A methionine on one of the helices of small ribosomal subunit protein uS15, from Pseudothermotoga lettingae, marked the centre of this binding site: a hydrophobic side chain ringed by arginines and lysines. The binder was a 124-residue nanobody.

Target sequence: MNQEEKKKIIEQFRINEKDTGSAEVQVAILTARIRHLTEHLKAHPKDFHSRRGLMKMVGRRRKLLRYLRKSNPESYKSLIEKLNLRG

Starting nanobody: QVQLQESGGGLVQPGGSLRLSCAASGFISDEVMGSWVRQAPGEGREWVSDINPEVGWIFYADSVKGRFTIARDNVKNTLYLLMDSLKSDDTAVYYCARVTLVDDDDSEDLVYHWGQGTQVTVSS

Predicted starting complex, target first:
């Protein structure tokens, strides 16, 4: 993911103008990275290093979502909807 | 502790079909991948298939692509491997693996929970 894509995600999901690292922003960045890596693996299925990275990012995103669900349920619901998570 | 139990193995003729199941008897939190791995006599382990339903990721080794299907039933917490068009080269012990992250934000370690294995034998 390039810096331009990262900036757009931060601007779209920040909870205020100074936010560059909230759970919401981190989940959004991870979701974009997960989607990019999943597409990469479709073309390069034997890239086991990237497969390990995918597993770590999915786990980290789930931990952040669990935290957000407890700490700010309304933000959690909005984020899930915006990112089209849970299908 | 998580305990995994594979079932569905057995003796089958070439061209036959089997369905392997991997049921979990304990709690699994933060599972990030379900996998099937096989080991033929005298050979190393071969990663057969992976599934991560959260991101829609499915992987098949070239040797089984088009013949095997991995699936997960979230209600039963069971991982499946549907094997069609079996060949003698598919003869192996098949192991289920369910992978989690260590419960530590700074850790990069993965925890593999392994089943005991189920024998698949394809012979004429």

All structures and binding outcomes here were computed predictions, and none was measured in an experiment. Numbering runs sequentially along each chain, not by an antibody scheme.

That methionine, target M55, lay against binder V32 and M33 of CDR1 and V99 and L110 of CDR3. Each mutant was made from, and compared with, the best design so far, called the template.

## Mutant 1: D30H

Binder D30, in CDR1, formed a salt bridge with target R66. With histidine in its place, predicted binding deteriorated relative to the template. The mutant could not be placed reliably on the target, so no contacts explained the loss, although the bulkier ring may have fitted poorly.

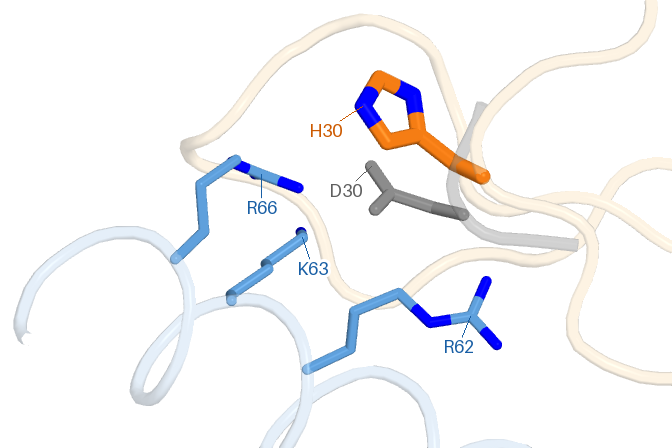
D30H near target R62, K63 and R66, with the old side chain in gray, the new one in orange and target residues in blue. Each close-up shows one of several predicted models, with close polar atoms joined by dashes; the description keeps to bonds found in a majority of the models.

## Mutant 2: E31R and V102L

Binder E31, in CDR1, made a backbone hydrogen bond with target R62, while V102, in CDR3, only grazed target K63. Assessed for binding, the double mutant was predicted to hold the target far less strongly than the template did. Its position was uncertain. Charge reversal beside an arginine was a plausible cause, but this pair alone could not separate the mutations.

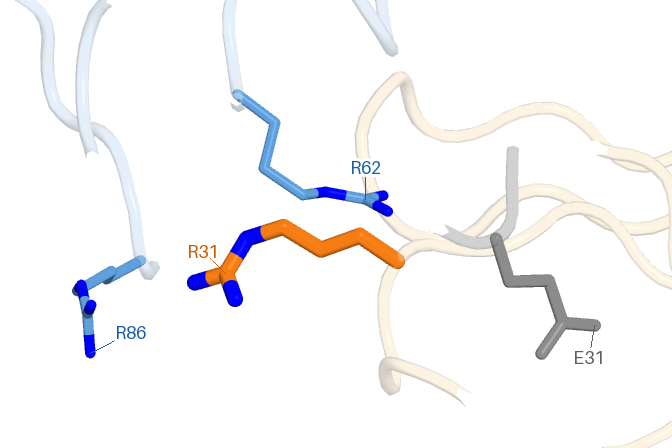
E31R, with the mutant overlaid on the template's pose, near target R62 and R86.

## Mutant 3: W57Y and E108D

Binder W57, in CDR2, rested against target L41, K42 and L54, and E108, in CDR3, brushed target K56. With both mutations, the complex was expected to form more readily, and this mutant became the template.

Y57 kept target L41 and L54 and exchanged K42 for T38, while D108 formed a salt bridge with target R60. The smaller ring, the new charge pair or both could have supplied the gain.

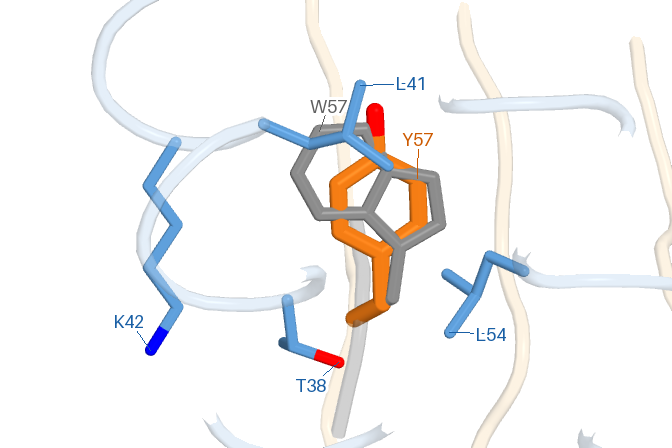
W57Y among target T38, L41, K42 and L54.

## Mutant 4: M33R

Binder M33, in CDR1, lay against target R51 and M55. I would call M33R a loser for predicted binding. The arginine kept M55 but lost R51, and binder E54 gained contact with target V58. A positive charge so close to target R51 was probably unwelcome.

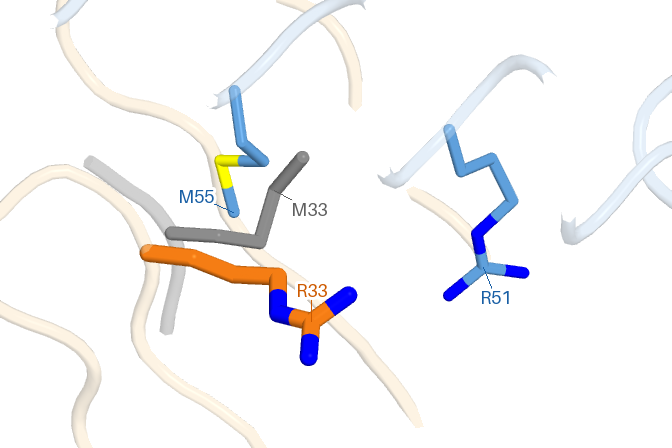
M33R beside target R51 and M55.

## Mutant 5: E31R

Here binder E31, with its backbone hydrogen bond to target R62, was mutated alone. Relative to the template, modelled binding deteriorated sharply, again without a dependable pose. E31R therefore did not need V102L to do harm. A backbone bond requires no particular side chain, so repulsion from this basic surface was the likelier reason.

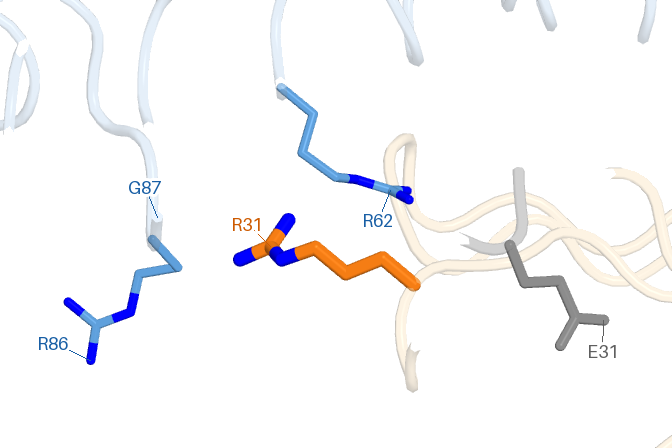
E31R, superimposed on the template's pose, with target R62, R86 and G87.

## Mutant 6: V55D

Binder V55, in CDR2, made a hydrophobic contact with target I34. The aspartate mutant was predicted to bind less strongly than the template.

D55 gained a salt bridge with target R61 but gave up I34. Nearby, binder F59 shifted from target P45 to L41 and L54, and binder Y57 lost L41. The new charge pair apparently did not repay the disruption of a nonpolar patch.

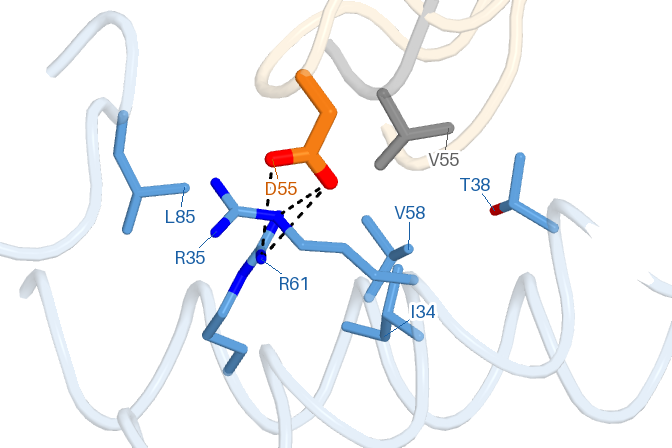
V55D with target I34, R35, T38, V58, R61 and L85.

## Mutant 7: F59A

The ring of binder F59, in CDR2, sat against target P45. When it was cut back to alanine, the complex was predicted to form more readily, and the mutation was carried forward.

A59 hardly reached P45, but binder Y57 gained contact with target K42. Removing the ring may have given the neighbouring tyrosine room to settle. A side chain can touch the target and still cost more than it contributes.

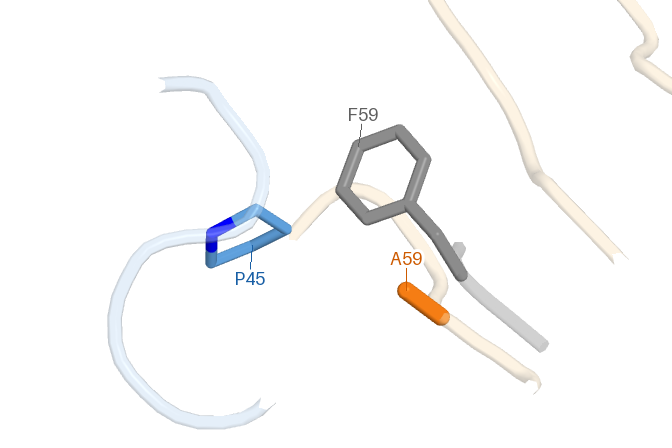
F59A next to target P45.

## Mutant 8: N52I

Binder N52, in CDR2, had only a glancing contact with target V58. I would call N52I a big winner for predicted binding, and it joined the template.

I52 packed against target L54. Binder Y57 gained a hydrogen bond to the backbone of target L41, and binder E54 and L101 gained contacts with target V58 and R62, respectively. Two polar links disappeared, from binder S35 to target R51 and from binder E54 to target R61. The likely lesson was that a hydrocarbon suited this nonpolar surface better than an amide, which is costly to take out of water.

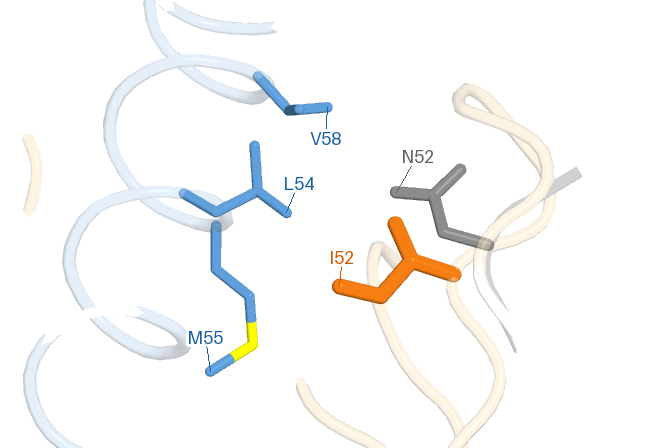
N52I facing target L54, M55 and V58.

## Mutant 9: D30N

Binder D30 now had salt bridges with target R62 and R66, plus a backbone hydrogen bond with R62. With asparagine there, computed binding remained about level, and the template stayed.

N30 merely skimmed R62. Binder L101 and V102 lost their links to target K63, while binder E54 and L110 gained packing against target R62 and R52. The charge at position 30 seemed dispensable when the shape was preserved.

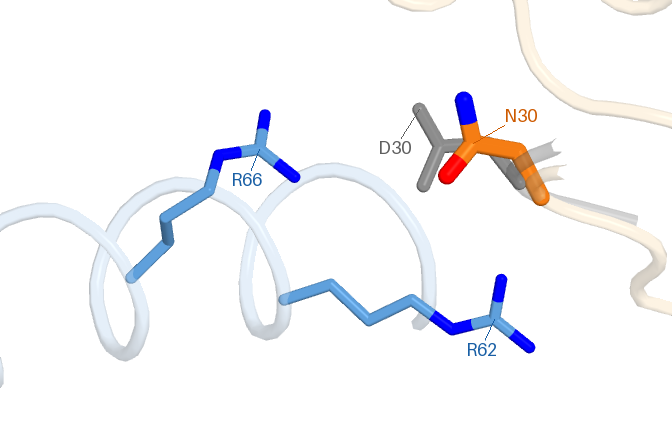
D30N near target R62 and R66.

## Mutant 10: S35Y and L110W

Binder S35, in CDR1, just reached target R51, and L110, in CDR3, leaned on target M55 and K56. With both enlarged, the mutant was predicted to bind far less strongly than the template.

Y35 found no stable partner on the target, and W110 kept M55 but exchanged K56 for R52. Other losses included the bond from binder Y57 to target L41 and the contact of framework W47 with target K46. Added bulk may have shifted the whole interface, though neither mutation was tested alone.

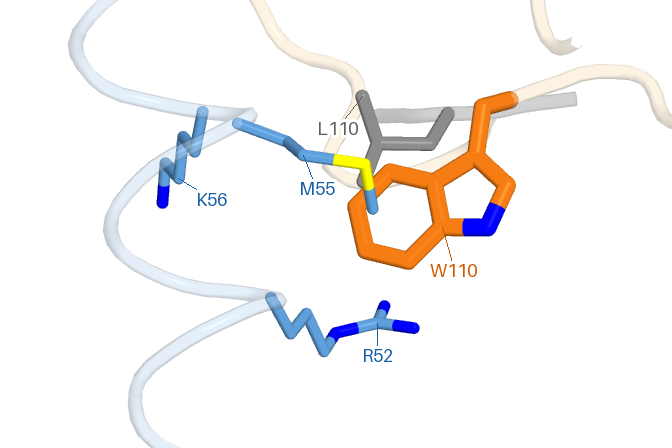
L110W with target R52, M55 and K56.

## Mutant 11: S35E

Binder S35, at the fringe of target R51, next became glutamate. The complex was expected to form about as readily as before, so the template was retained. E35 made a salt bridge with R51, and binder L110 picked up target R52. Since binder D50 already paired with R51, a second acid may have had little to add.

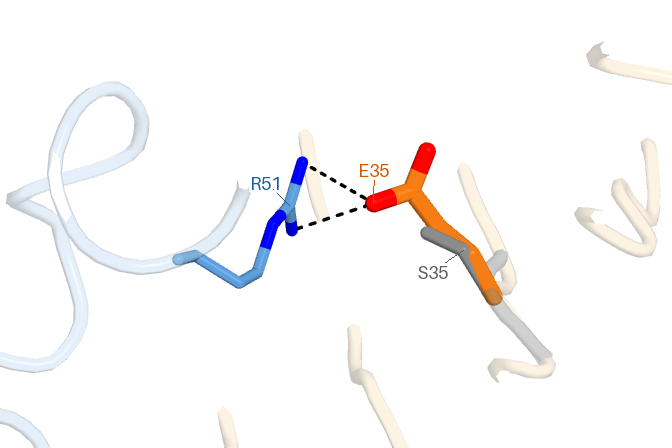
S35E beside target R51.

## Mutant 12: V55I

Binder V55, against target I34, grew by one carbon. I would call V55I neutral for predicted binding, and it was not kept. Isoleucine retained I34 and also reached target L54 and V58. Taken with V55D, this suggested that nonpolar character mattered more here than additional contact.

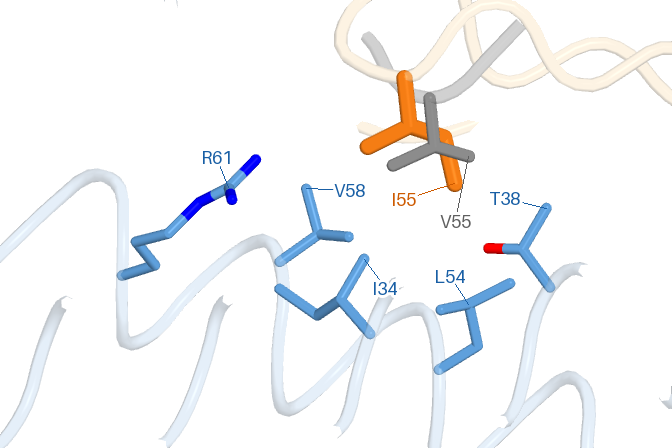
V55I among target I34, T38, L54, V58 and R61.

## Mutant 13: L101Y

Binder L101, in CDR3, lay across target G59, R62 and K63. With tyrosine substituted, predicted binding persisted roughly unchanged, and the template stood.

Y101 touched target K56, G59 and R60. Contacts were traded elsewhere too: binder D103 met target K63, for example, as binder V102 lost its backbone bond to it. The gains and losses appeared to cancel.

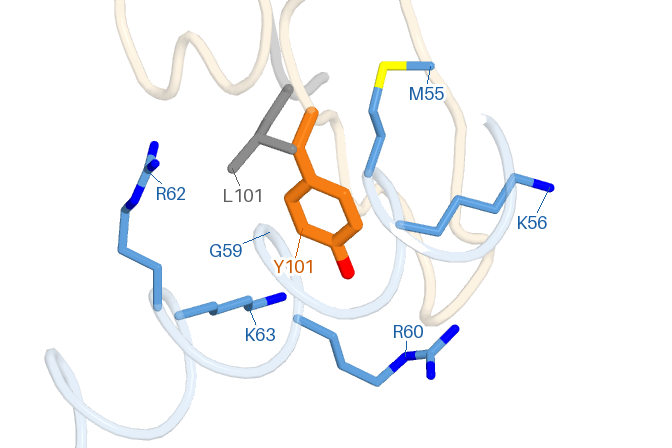
L101Y with target M55, K56, G59, R60, R62 and K63.

## Mutant 14: M33Q and A59F

Binder M33 touched target R51 and M55, while A59 scarcely met target P45. With glutamine at the first position and phenylalanine restored at the second, the mutant bound less strongly than the template in the prediction.

Q33 kept only M55. F59 regained P45, and binder Y57 lost its hydrogen bond to target L41. That fitted the earlier preference for alanine at 59, although the glutamine could have shared the blame.

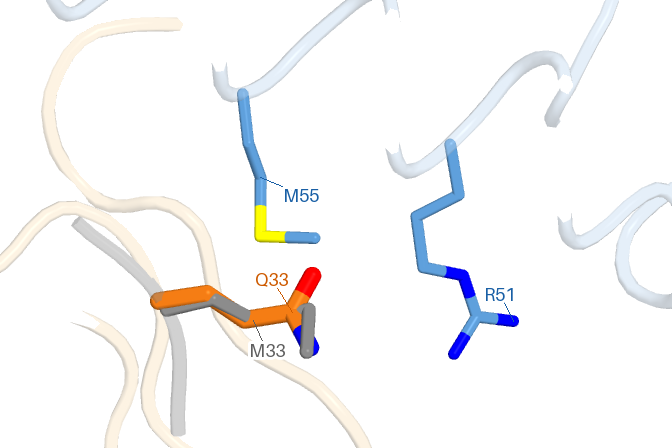
M33Q beside target R51 and M55.

## Mutant 15: M33G and Y57L

Binder M33 contacted target R51 and M55, and Y57 lay against target T38, L41 and K42 while bonding to the L41 backbone. With both trimmed, the complex was predicted to form about as readily, and neither mutation was adopted.

G33 only brushed M55, and L57 kept just L41. Binder I52, however, reached target M55, and binder E54 regained its salt bridge with target R61. Such rearrangements may have compensated for the smaller side chains.

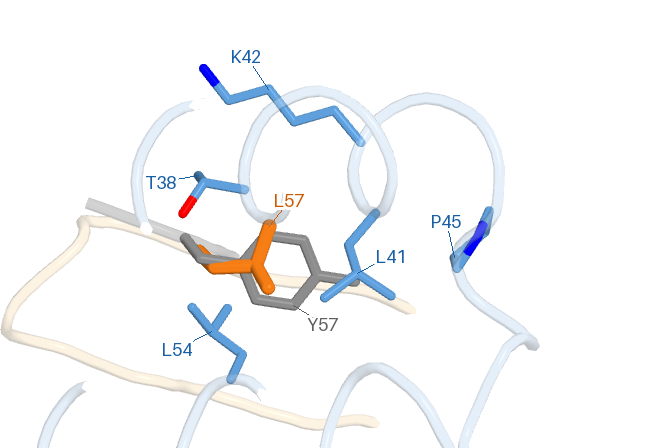
Y57L among target T38, L41, K42, P45 and L54.

## Mutant 16: M33V and D50Q

Binder D50, in CDR2, formed a close salt bridge with target R51, and binder M33 touched both R51 and M55. I would call this pair of mutations a heavy loser for predicted binding.

Q50 offered R51 only a hydrogen bond, and V33 kept only M55. Binder D30 also lost its salt bridge with target R62. Because position 33 had tolerated glycine in another pairing, the lost charge at 50 was the stronger suspect, but no mutant isolated it.

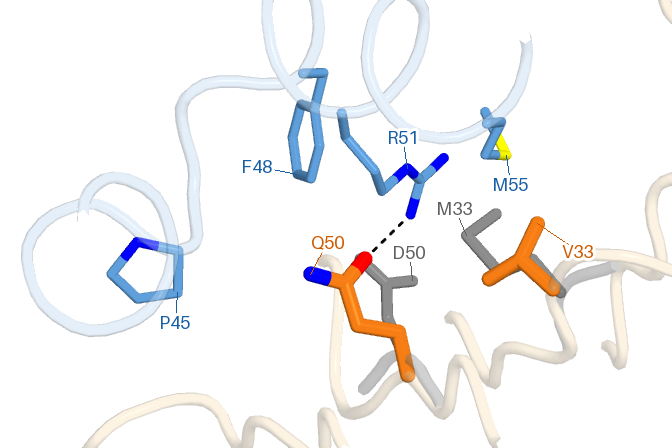
D50Q and M33V with target P45, F48, R51 and M55.

## Mutant 17: D30E and D104G

Binder D30 paired with target R62 and R66, and D104, in CDR3, made a backbone hydrogen bond with target K63. After both mutations, modelled binding held about steady, leaving the template in place.

E30 kept both salt bridges but lost the backbone bond to R62. G104 kept its bond to K63, although binder L101 and V102 lost touch with that lysine. Each replacement probably preserved enough of its predecessor's role.

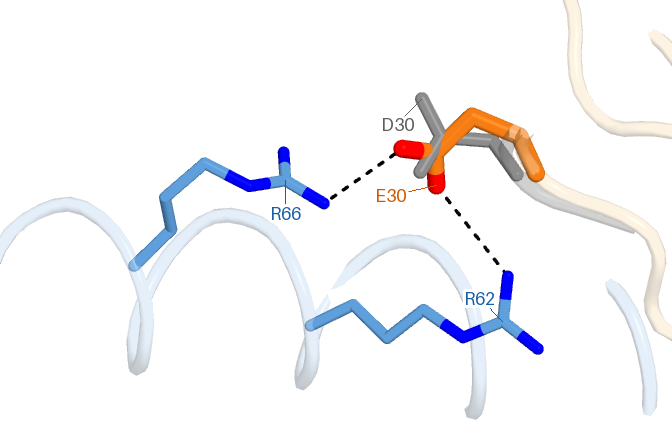
D30E near target R62 and R66.

## Mutant 18: D105P

Binder D105, in CDR3, made only marginal contact with target K63. The proline mutant was predicted to bind about as strongly as the template and was not carried forward. P105 was just as peripheral, which suggested that the interface asked little of this side chain.

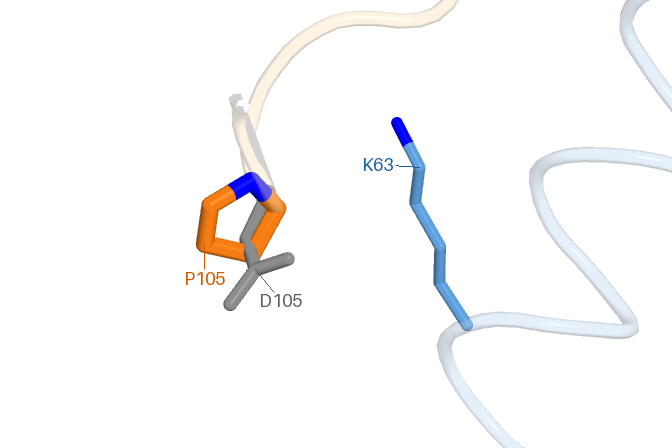
D105P near target K63.

## The best design and what the predictions favored

The best design was mutant 8, carrying N52I, W57Y, F59A and E108D. Its predicted binding was far better than that of the start, and its interface was modelled with confidence.

Final nanobody: QVQLQESGGGLVQPGGSLRLSCAASGFISDEVMGSWVRQAPGEGREWVSDIIPEVGYIAYADSVKGRFTIARDNVKNTLYLLMDSLKSDDTAVYYCARVTLVDDDDSDDLVYHWGQGTQVTVSS

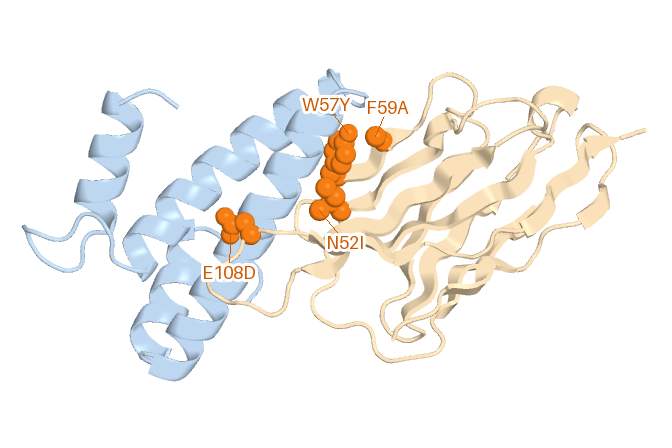
The final complex, with the target in pale blue, the binder in pale orange and the side chains that differ from the start as orange spheres.

The predictions favored a binder with a hydrophobic centre and acids facing the surrounding basic residues. The largest gain came from isoleucine at binder position 52, against target L54. Around it, the preference was for valine or isoleucine at 55 and a small residue at 59. Tyrosine at 57 fitted against target T38, L41 and K42, although leucine was tolerated alongside M33G. Binder V32, M33, V99 and L110 covered target M55.

Among the polar contacts, an acid at binder position 50 facing target R51 looked most worth keeping. Position 30 accepted aspartate, glutamate or asparagine, while histidine fared worse. CDR3 held target K63 largely through backbone bonds and tolerated the changes tried at 101, 104 and 105.

The predictions disfavored arginine at binder positions 31 and 33, aspartate at 55, and large aromatics at 35 and 110 together. Although the site was rich in positive charge, an added salt bridge did not by itself ensure better predicted binding, and the clearest reward came from matching the nonpolar surface between the charges.